Biochemist: The target is a phage associated protein: MNYIHFFSVELPDFMARNNQVAQTLGFGSERYWFWTVDAIAEICKKYHDDELVVKQFGLLFEWLEKQAEGVAQ

The starting binder is a nanobody: EVQLVESGGGVVQPGGSLRLSCAASGFVLAVRDMYWYRQAAGIERELIASISVDGSPKYVDSVKGRFTISRDNSENTMYLQMNSLRAEDTGLYYCAASKPRFSSSDPTYTYWGQGTLVTVSS

The two are predicted to dock like this:
């Protein structure tokens, strides 16, 4: 497992794509959430559901959910 | 501030109906499988109904035809319509939410509510 590549390339690339999609679909929209889960699922599959990779995205997704509730309210 | 809150429980006569609500705050229900559990006194908590992300419901045999699970993603809320209630339906009803499906087939983590009490008695 190459965790340096995950944190230095894979994760930053995901965040850049996520920011673009948030602008296009609307941050917190249902389509944004489905896109985000699918994108994370692809990466988790690429890393064979590695525990660190899955837990890192779990934490990030929970953070995104919390940010969206603050914006909506 | 992450929580699931059940409501709608109460005392009802046999044959009666109740509608339970499960409202989420601090996280998104739309991408999660949702569940209803119940717990009678002295018994382990049992799964009674689930609804998948795509809206497909599943029920245990003891509630099929009497209970209907549904979700309203725009309200961030899940419901359980309970009809033809019986004394054995008495118990504390919990809702639960899985983690989002990141290609994992095993829902190993859930947020849990504190429960709402349903009492079916004459």
């Amino acid at each position: 497992m190459n965790y340096i590549h995950f944190f230095s390339v894979e994760l930053p690339d995901f965040m850049a794509r996520n920011n673009q999609v948030a602008q296009t679909l609307g941050f917190g929209s249902e389509r944004y959430w489905f896109w985000t889960v699918d994108a994370i699922a692809e990466i988790c599959k690429k890393y064979h559901d590695d525990e660190l990779v899955v837990k890192q995205f779990g934490l990030l997704f929970e953070w995104l959910e919390k940010q969206a509730e603050g914006v909506a309210q | 501030e992450v929580q699931l809150v059940e409501s709608g429980g109460g005392v009802v006569q046999p044959g009666g109906s109740l509608r339970l609500s499960c409202a989420a705050s601090g996280f998104v229900l739309a991408v999660r499988d949702m569940y209803w559990y119940r717990q009678a006194a002295g018994i382990e908590r049992e799964l009674i109904a689930s609804i998948s992300v795509d809206g497909s419901p599943k029920y245990v045999d003891s509630v099929k035809g009497r209970f209907t699970i549904s979700r309203d993603n725009s309200e961030n809320t899940m419901y359980l319509q309970m009809n033809s209630l019986r004394a054995e339906d008495t118990g504390l009803y919990y809702c639960a939410a899985s983690k989002p499906r990141f290609s994992s087939s095993d829902p190993t983590y859930t947020y849990w509510g504190q429960g709402t009490l349903v009492t079916v008695s004459s």

Where do they meet?

Structural biologist: On a mostly helical surface with a hydrophobic center, including target W33, F34, V37, I40 and F61. Binder V28 and V31 in CDR1, V53 in CDR2, and P100 and F102 in CDR3 cover it, while CDR1 makes polar contacts with target E65 and E69. Numbering is sequential along each chain, without an antibody scheme. Every structure and binding effect here is computed, not measured.

Biochemist: What do the binder substitutions G26T, A30Y and F102Y do?

Structural biologist: Predicted binding is about unchanged, so the start remains the parent sequence. The pose shifts, however. Position 26 trades its backbone hydrogen bond to target E69 for a hydrogen bond to D49, and binder Y30 settles against target V54, K55 and G58. Whereas F102 lies against target V37, I40, G58 and F61, the tyrosine only grazes E69, perhaps because its hydroxyl is costly to bury.

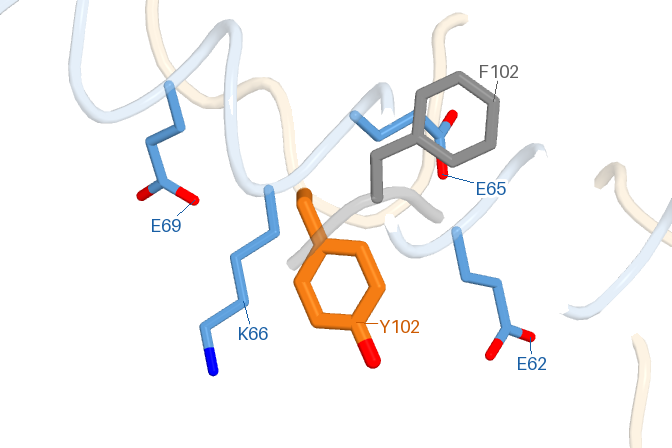
F102Y near target E62, E65, K66 and E69, with the old binder overlaid on the new pose, old side chain gray, new orange and target residues blue. The close-ups each come from a single predicted structure, whose polar contacts are dashed; the text goes by what most predictions agree on, which may be fewer bonds.

Biochemist: And F27K, A30W and F102I?

Structural biologist: They are predicted to impair binding severely. In the parent sequence, binder F27 rests on target E65 and F102 occupies the hydrophobic patch. The mutant has no reliable pose, so I can only infer that isoleucine may replace the broad ring poorly.

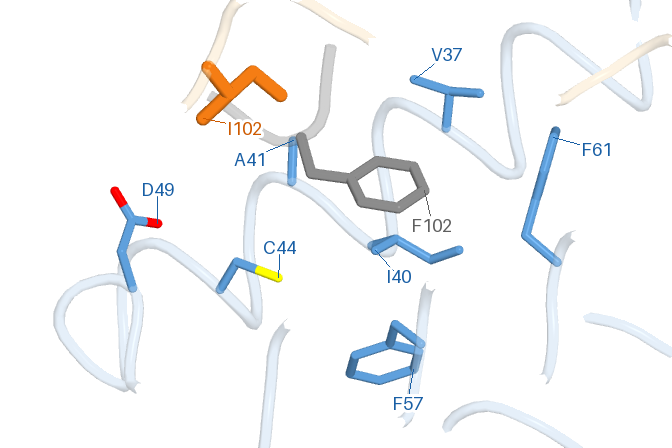
F102I overlaid on the earlier pose, near target V37, I40 and F61.

Biochemist: What about V31Y, P100I and F102L?

Structural biologist: A large predicted loss, with no dependable placement. All three original residues touch target F61, and binder V31 also meets target W33, F34 and V37. The replacements remain largely hydrophobic, which suggests that shape matters too.

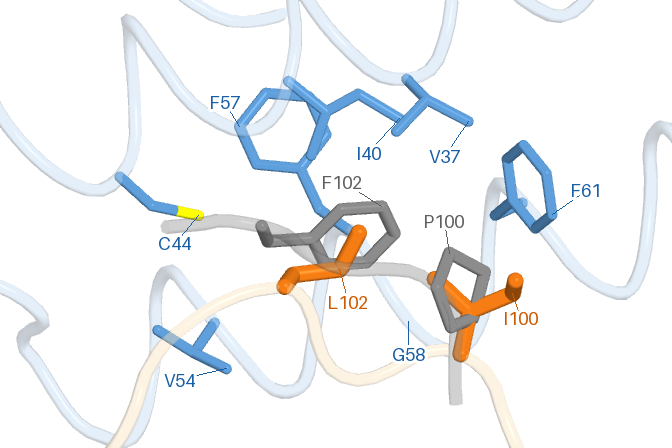
F102L and P100I beside target V37, I40, G58 and F61.

Biochemist: How do V31I, R32M and R101S fare?

Structural biologist: The calculation strongly disfavors them and leaves the pose uncertain. Methionine cannot reproduce the salt bridge from binder R32 to target E65, and isoleucine may crowd the space V31 fills. Binder R101 has only a glancing contact to lose.

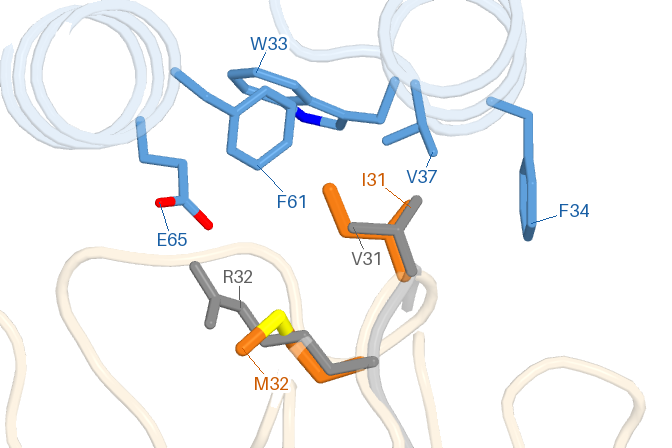
V31I and R32M on the earlier pose, with target W33, F34, V37, F61 and E65.

Biochemist: And R101Y, F102V and Y111F, all in CDR3?

Structural biologist: The predicted effect is strongly negative, and no clear pose emerges. Binder R101 and Y111 originally just brush target V37 and E62, respectively, so shrinking the well-packed F102 is the likeliest cause, though it is not isolated.

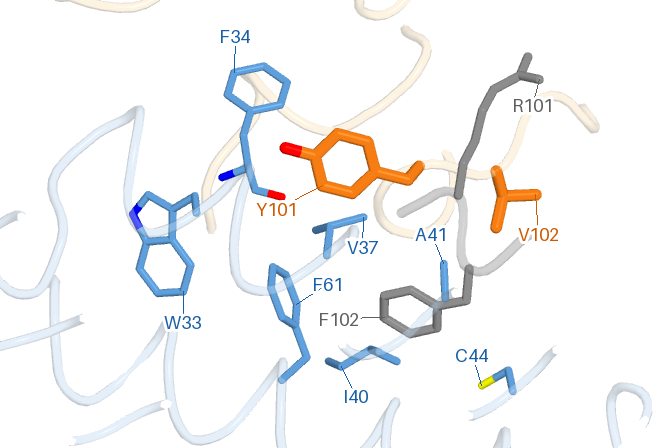
F102V and R101Y on the earlier pose, near target V37, I40 and F61.

Biochemist: What happens with V53Q, P100W and Y111H?

Structural biologist: This mutant is predicted to impair binding, and its placement is unresolved. Glutamine puts a polar group where binder V53 meets target F34, while tryptophan replaces a compact proline against target F61. Either could disturb the fit.

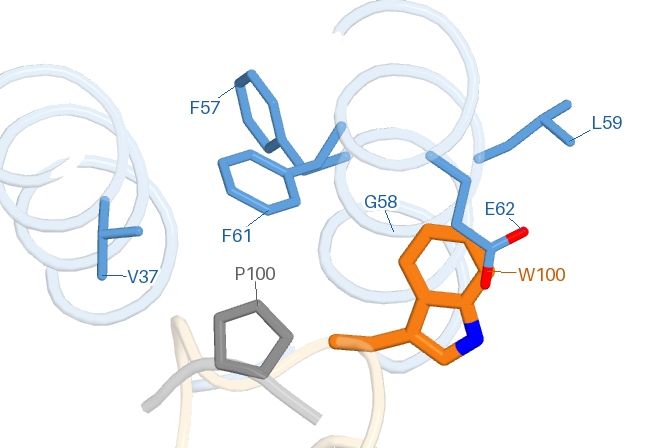
P100W on the earlier pose, beside target G58, F61 and E62.

Biochemist: What about A30V with S103G?

Structural biologist: A large predicted loss, without a trustworthy pose. Binder A30 only skims target E30 and F34, as binder S103 does target D49, so the old contacts do not explain it.

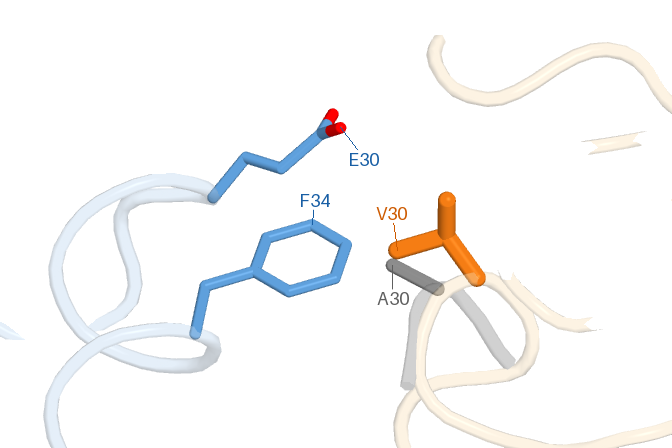
A30V on the earlier pose, next to target E30 and F34.

Biochemist: And A30V with S98D?

Structural biologist: This pair is predicted to improve binding and becomes the parent sequence. Valine's two extra methyl groups turn marginal contact into packing against target E30, W33 and F34. Binder position 98 has no persistent target contact before or after. The added packing plausibly helps, but the previous mutant also has valine, so the accompanying substitution matters.

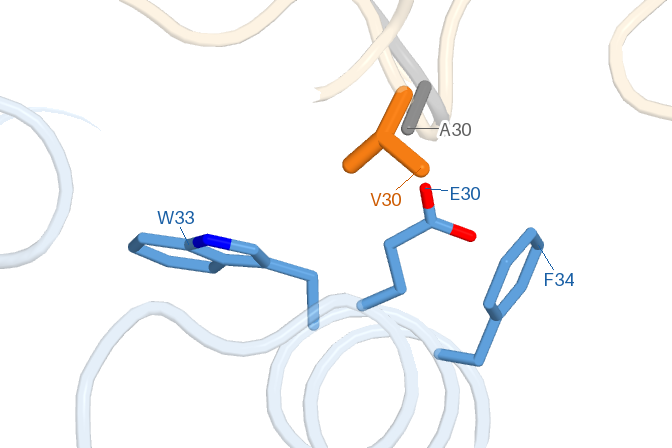
A30V beside target E30, W33 and F34.

Biochemist: From there, what do V28H, V30F and F102W do?

Structural biologist: They are heavily disfavored by the calculation. Binder V28 and V30 both lean on target W33, and F102 on target V37, I40 and F61. Enlarging all three may overfill the interface, though there is no reliable pose to show it.

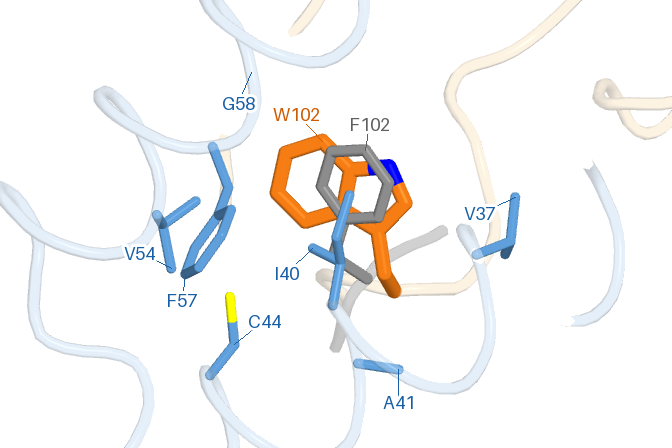
F102W among target V37, I40, A41, C44 and F57.

Biochemist: How about V28T, V30I and S105Y?

Structural biologist: The predicted effect is negative. Threonine, shaped like valine, keeps the packing with target W33 and E65 and the backbone hydrogen bond to E65. Binder I30 keeps valine's partners, and Y105 only grazes target D49 and E51. These contacts offer no clear reason.

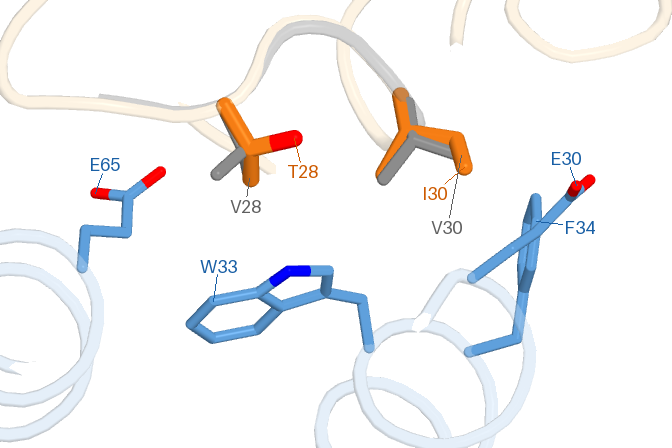
V30I and V28T with target E30, W33, F34 and E65.

Biochemist: What do S103G and S104P give?

Structural biologist: The modelled interface deteriorates. Glycine gives up serine's packing against target D49, and the new proline hardly reaches that residue. Binder F102 picks up target G58, apparently without compensating.

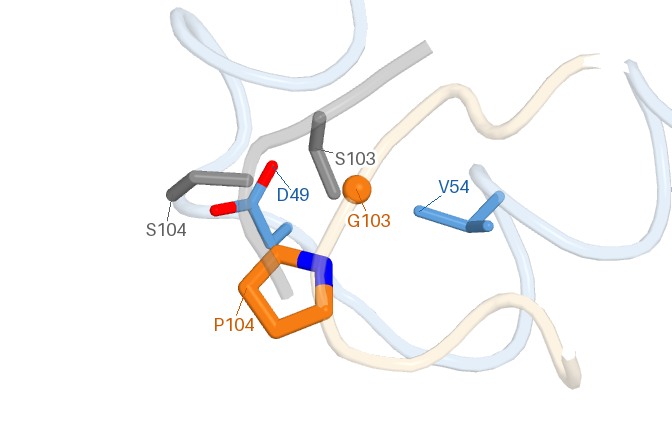
S103G and S104P near target D49 and V54.

Biochemist: And V30I with K99R?

Structural biologist: A large predicted loss. Binder I30 retains target E30 and F34 but loses W33, while neither lysine nor arginine at binder position 99 steadily touches the target. Isoleucine may fit less well, although an indirect effect of K99R is possible.

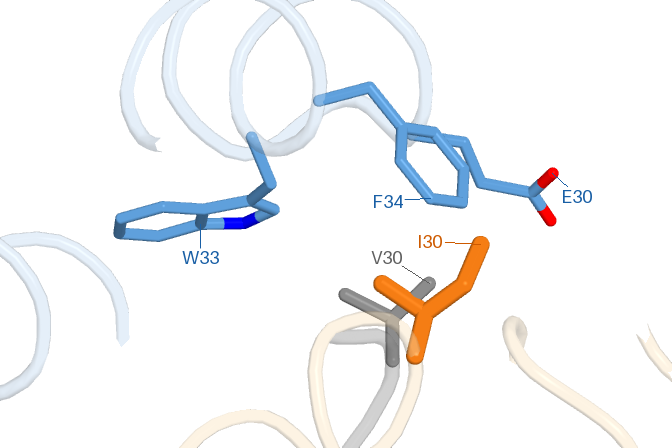
V30I beside target E30, W33 and F34.

Biochemist: What about V30R and F102W?

Structural biologist: They are predicted to impair binding sharply, leaving no credible pose. A long, charged arginine replaces the valine against target W33 and F34, and any attraction to target E30 seems insufficient. Tryptophan may also be too large for phenylalanine's place.

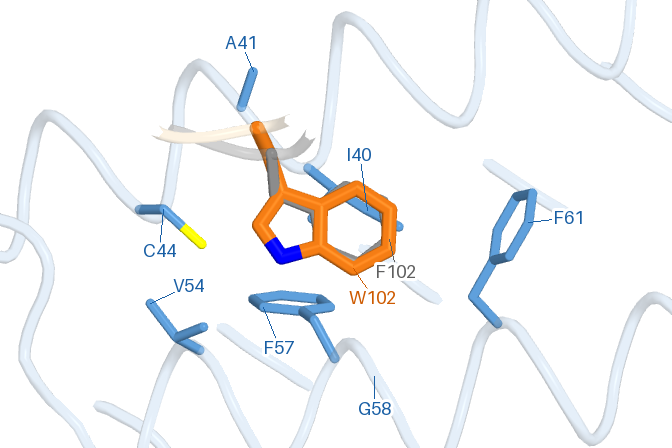
F102W among target I40, C44, F57 and F61.

Biochemist: How do S103G, S104P and S105P fare?

Structural biologist: The modelled interface improves, and this mutant becomes the parent sequence. Binder G103 again loosens its contact with target D49, but P104 now nestles against target D49 and V54. Binder F102 exchanges target V37 for A41 and G58, and binder P100 takes up V37. Only S105P separates this from the disfavored S103G and S104P pair, so it makes the difference in this background. Since P105 has no lasting target contact, I infer that it shapes the loop by restricting the backbone.

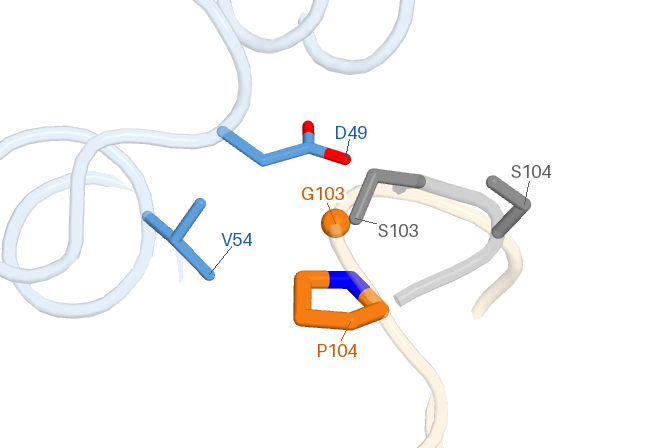
S103G and S104P with target D49 and V54.

Biochemist: What do F27Y and V28F do?

Structural biologist: The calculation strongly disfavors them and cannot place the binder with confidence. Binder F27 by now only brushes target E65, whereas V28 fits against target W33 and hydrogen-bonds through its backbone to E65. A bulky ring might displace that backbone.

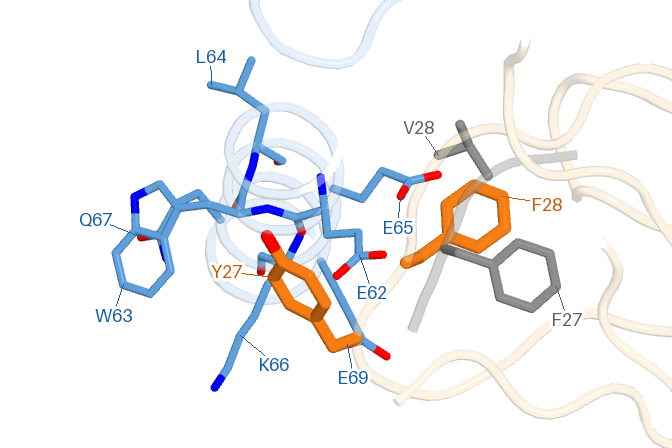
V28F and F27Y on the earlier pose, near target E62, E65 and E69.

Biochemist: And V28E, V30K and Y109R?

Structural biologist: The predicted effect is very negative, with the pose undetermined. Both binder valines against target W33 become charged, and the new glutamate could repel target E65. Binder Y109 originally makes only faint contact with target K55 and E62.

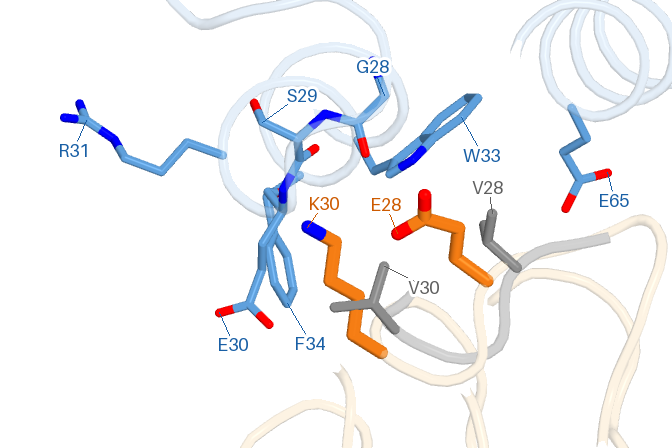
V28E and V30K on the earlier pose, near target E30, W33, F34 and E65.

Biochemist: What about V30I with P100I?

Structural biologist: The modelled interface deteriorates greatly. Binder I30 loses target W33, and I100 keeps target F61 but loses V37. Binder F102 moves from target A41 back to V37, and P104 loses target V54. Removing the proline may undo the CDR3 arrangement, but the two substitutions cannot be separated.

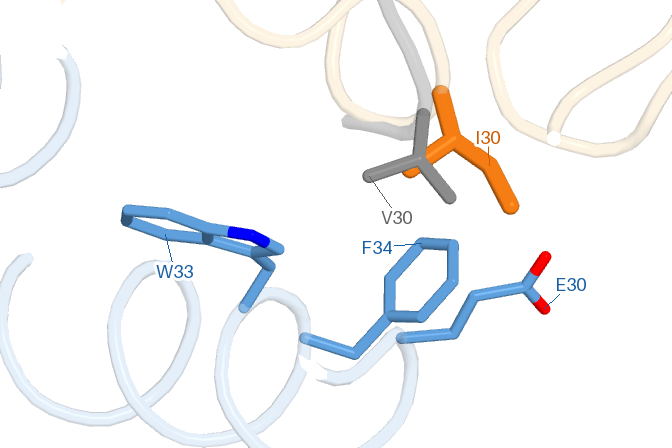
V30I next to target E30, W33 and F34.

Biochemist: Which design comes out best overall?

Structural biologist: The one carrying A30V, S98D, S103G, S104P and S105P, a large predicted gain over the start with a confidently modelled interface. Its sequence is: EVQLVESGGGVVQPGGSLRLSCAASGFVLVVRDMYWYRQAAGIERELIASISVDGSPKYVDSVKGRFTISRDNSENTMYLQMNSLRAEDTGLYYCAADKPRFGPPDPTYTYWGQGTLVTVSS

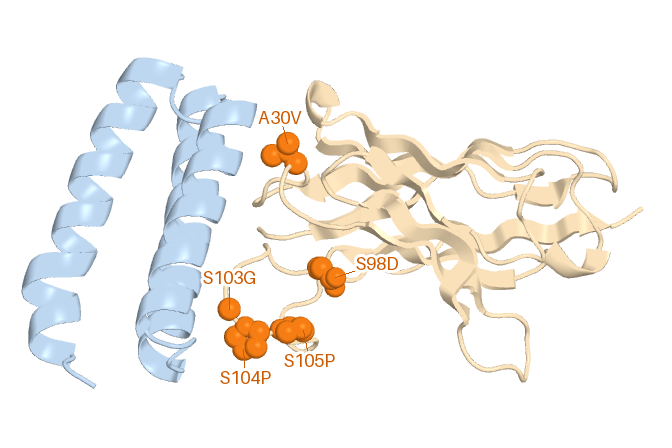
The final complex, with the target pale blue, the binder pale orange and side chains that differ from the start as orange spheres.

Biochemist: So what does this target want from a binder?

Structural biologist: The predictions favor compact hydrophobic side chains in CDR1, with valines at 28, 30 and 31 around target W33 and F34. Polar contacts border them: binder R32 and the V28 backbone engage target E65, the G26 backbone meets target E69, and framework N73 hydrogen-bonds to target E30.

In CDR3, they favor P100 against target V37 and F61, and phenylalanine at 102 among target I40, A41, C44, F57, G58 and F61. Glycine and two prolines follow, bringing binder P104 onto target D49 and V54.

They disfavor mutants with larger or charged replacements for those valines, or without R32 or P100, and no mutant replacing F102 gives a predicted gain. Because the substitutions come in groups, these warnings are firmer for the combinations than for any single residue.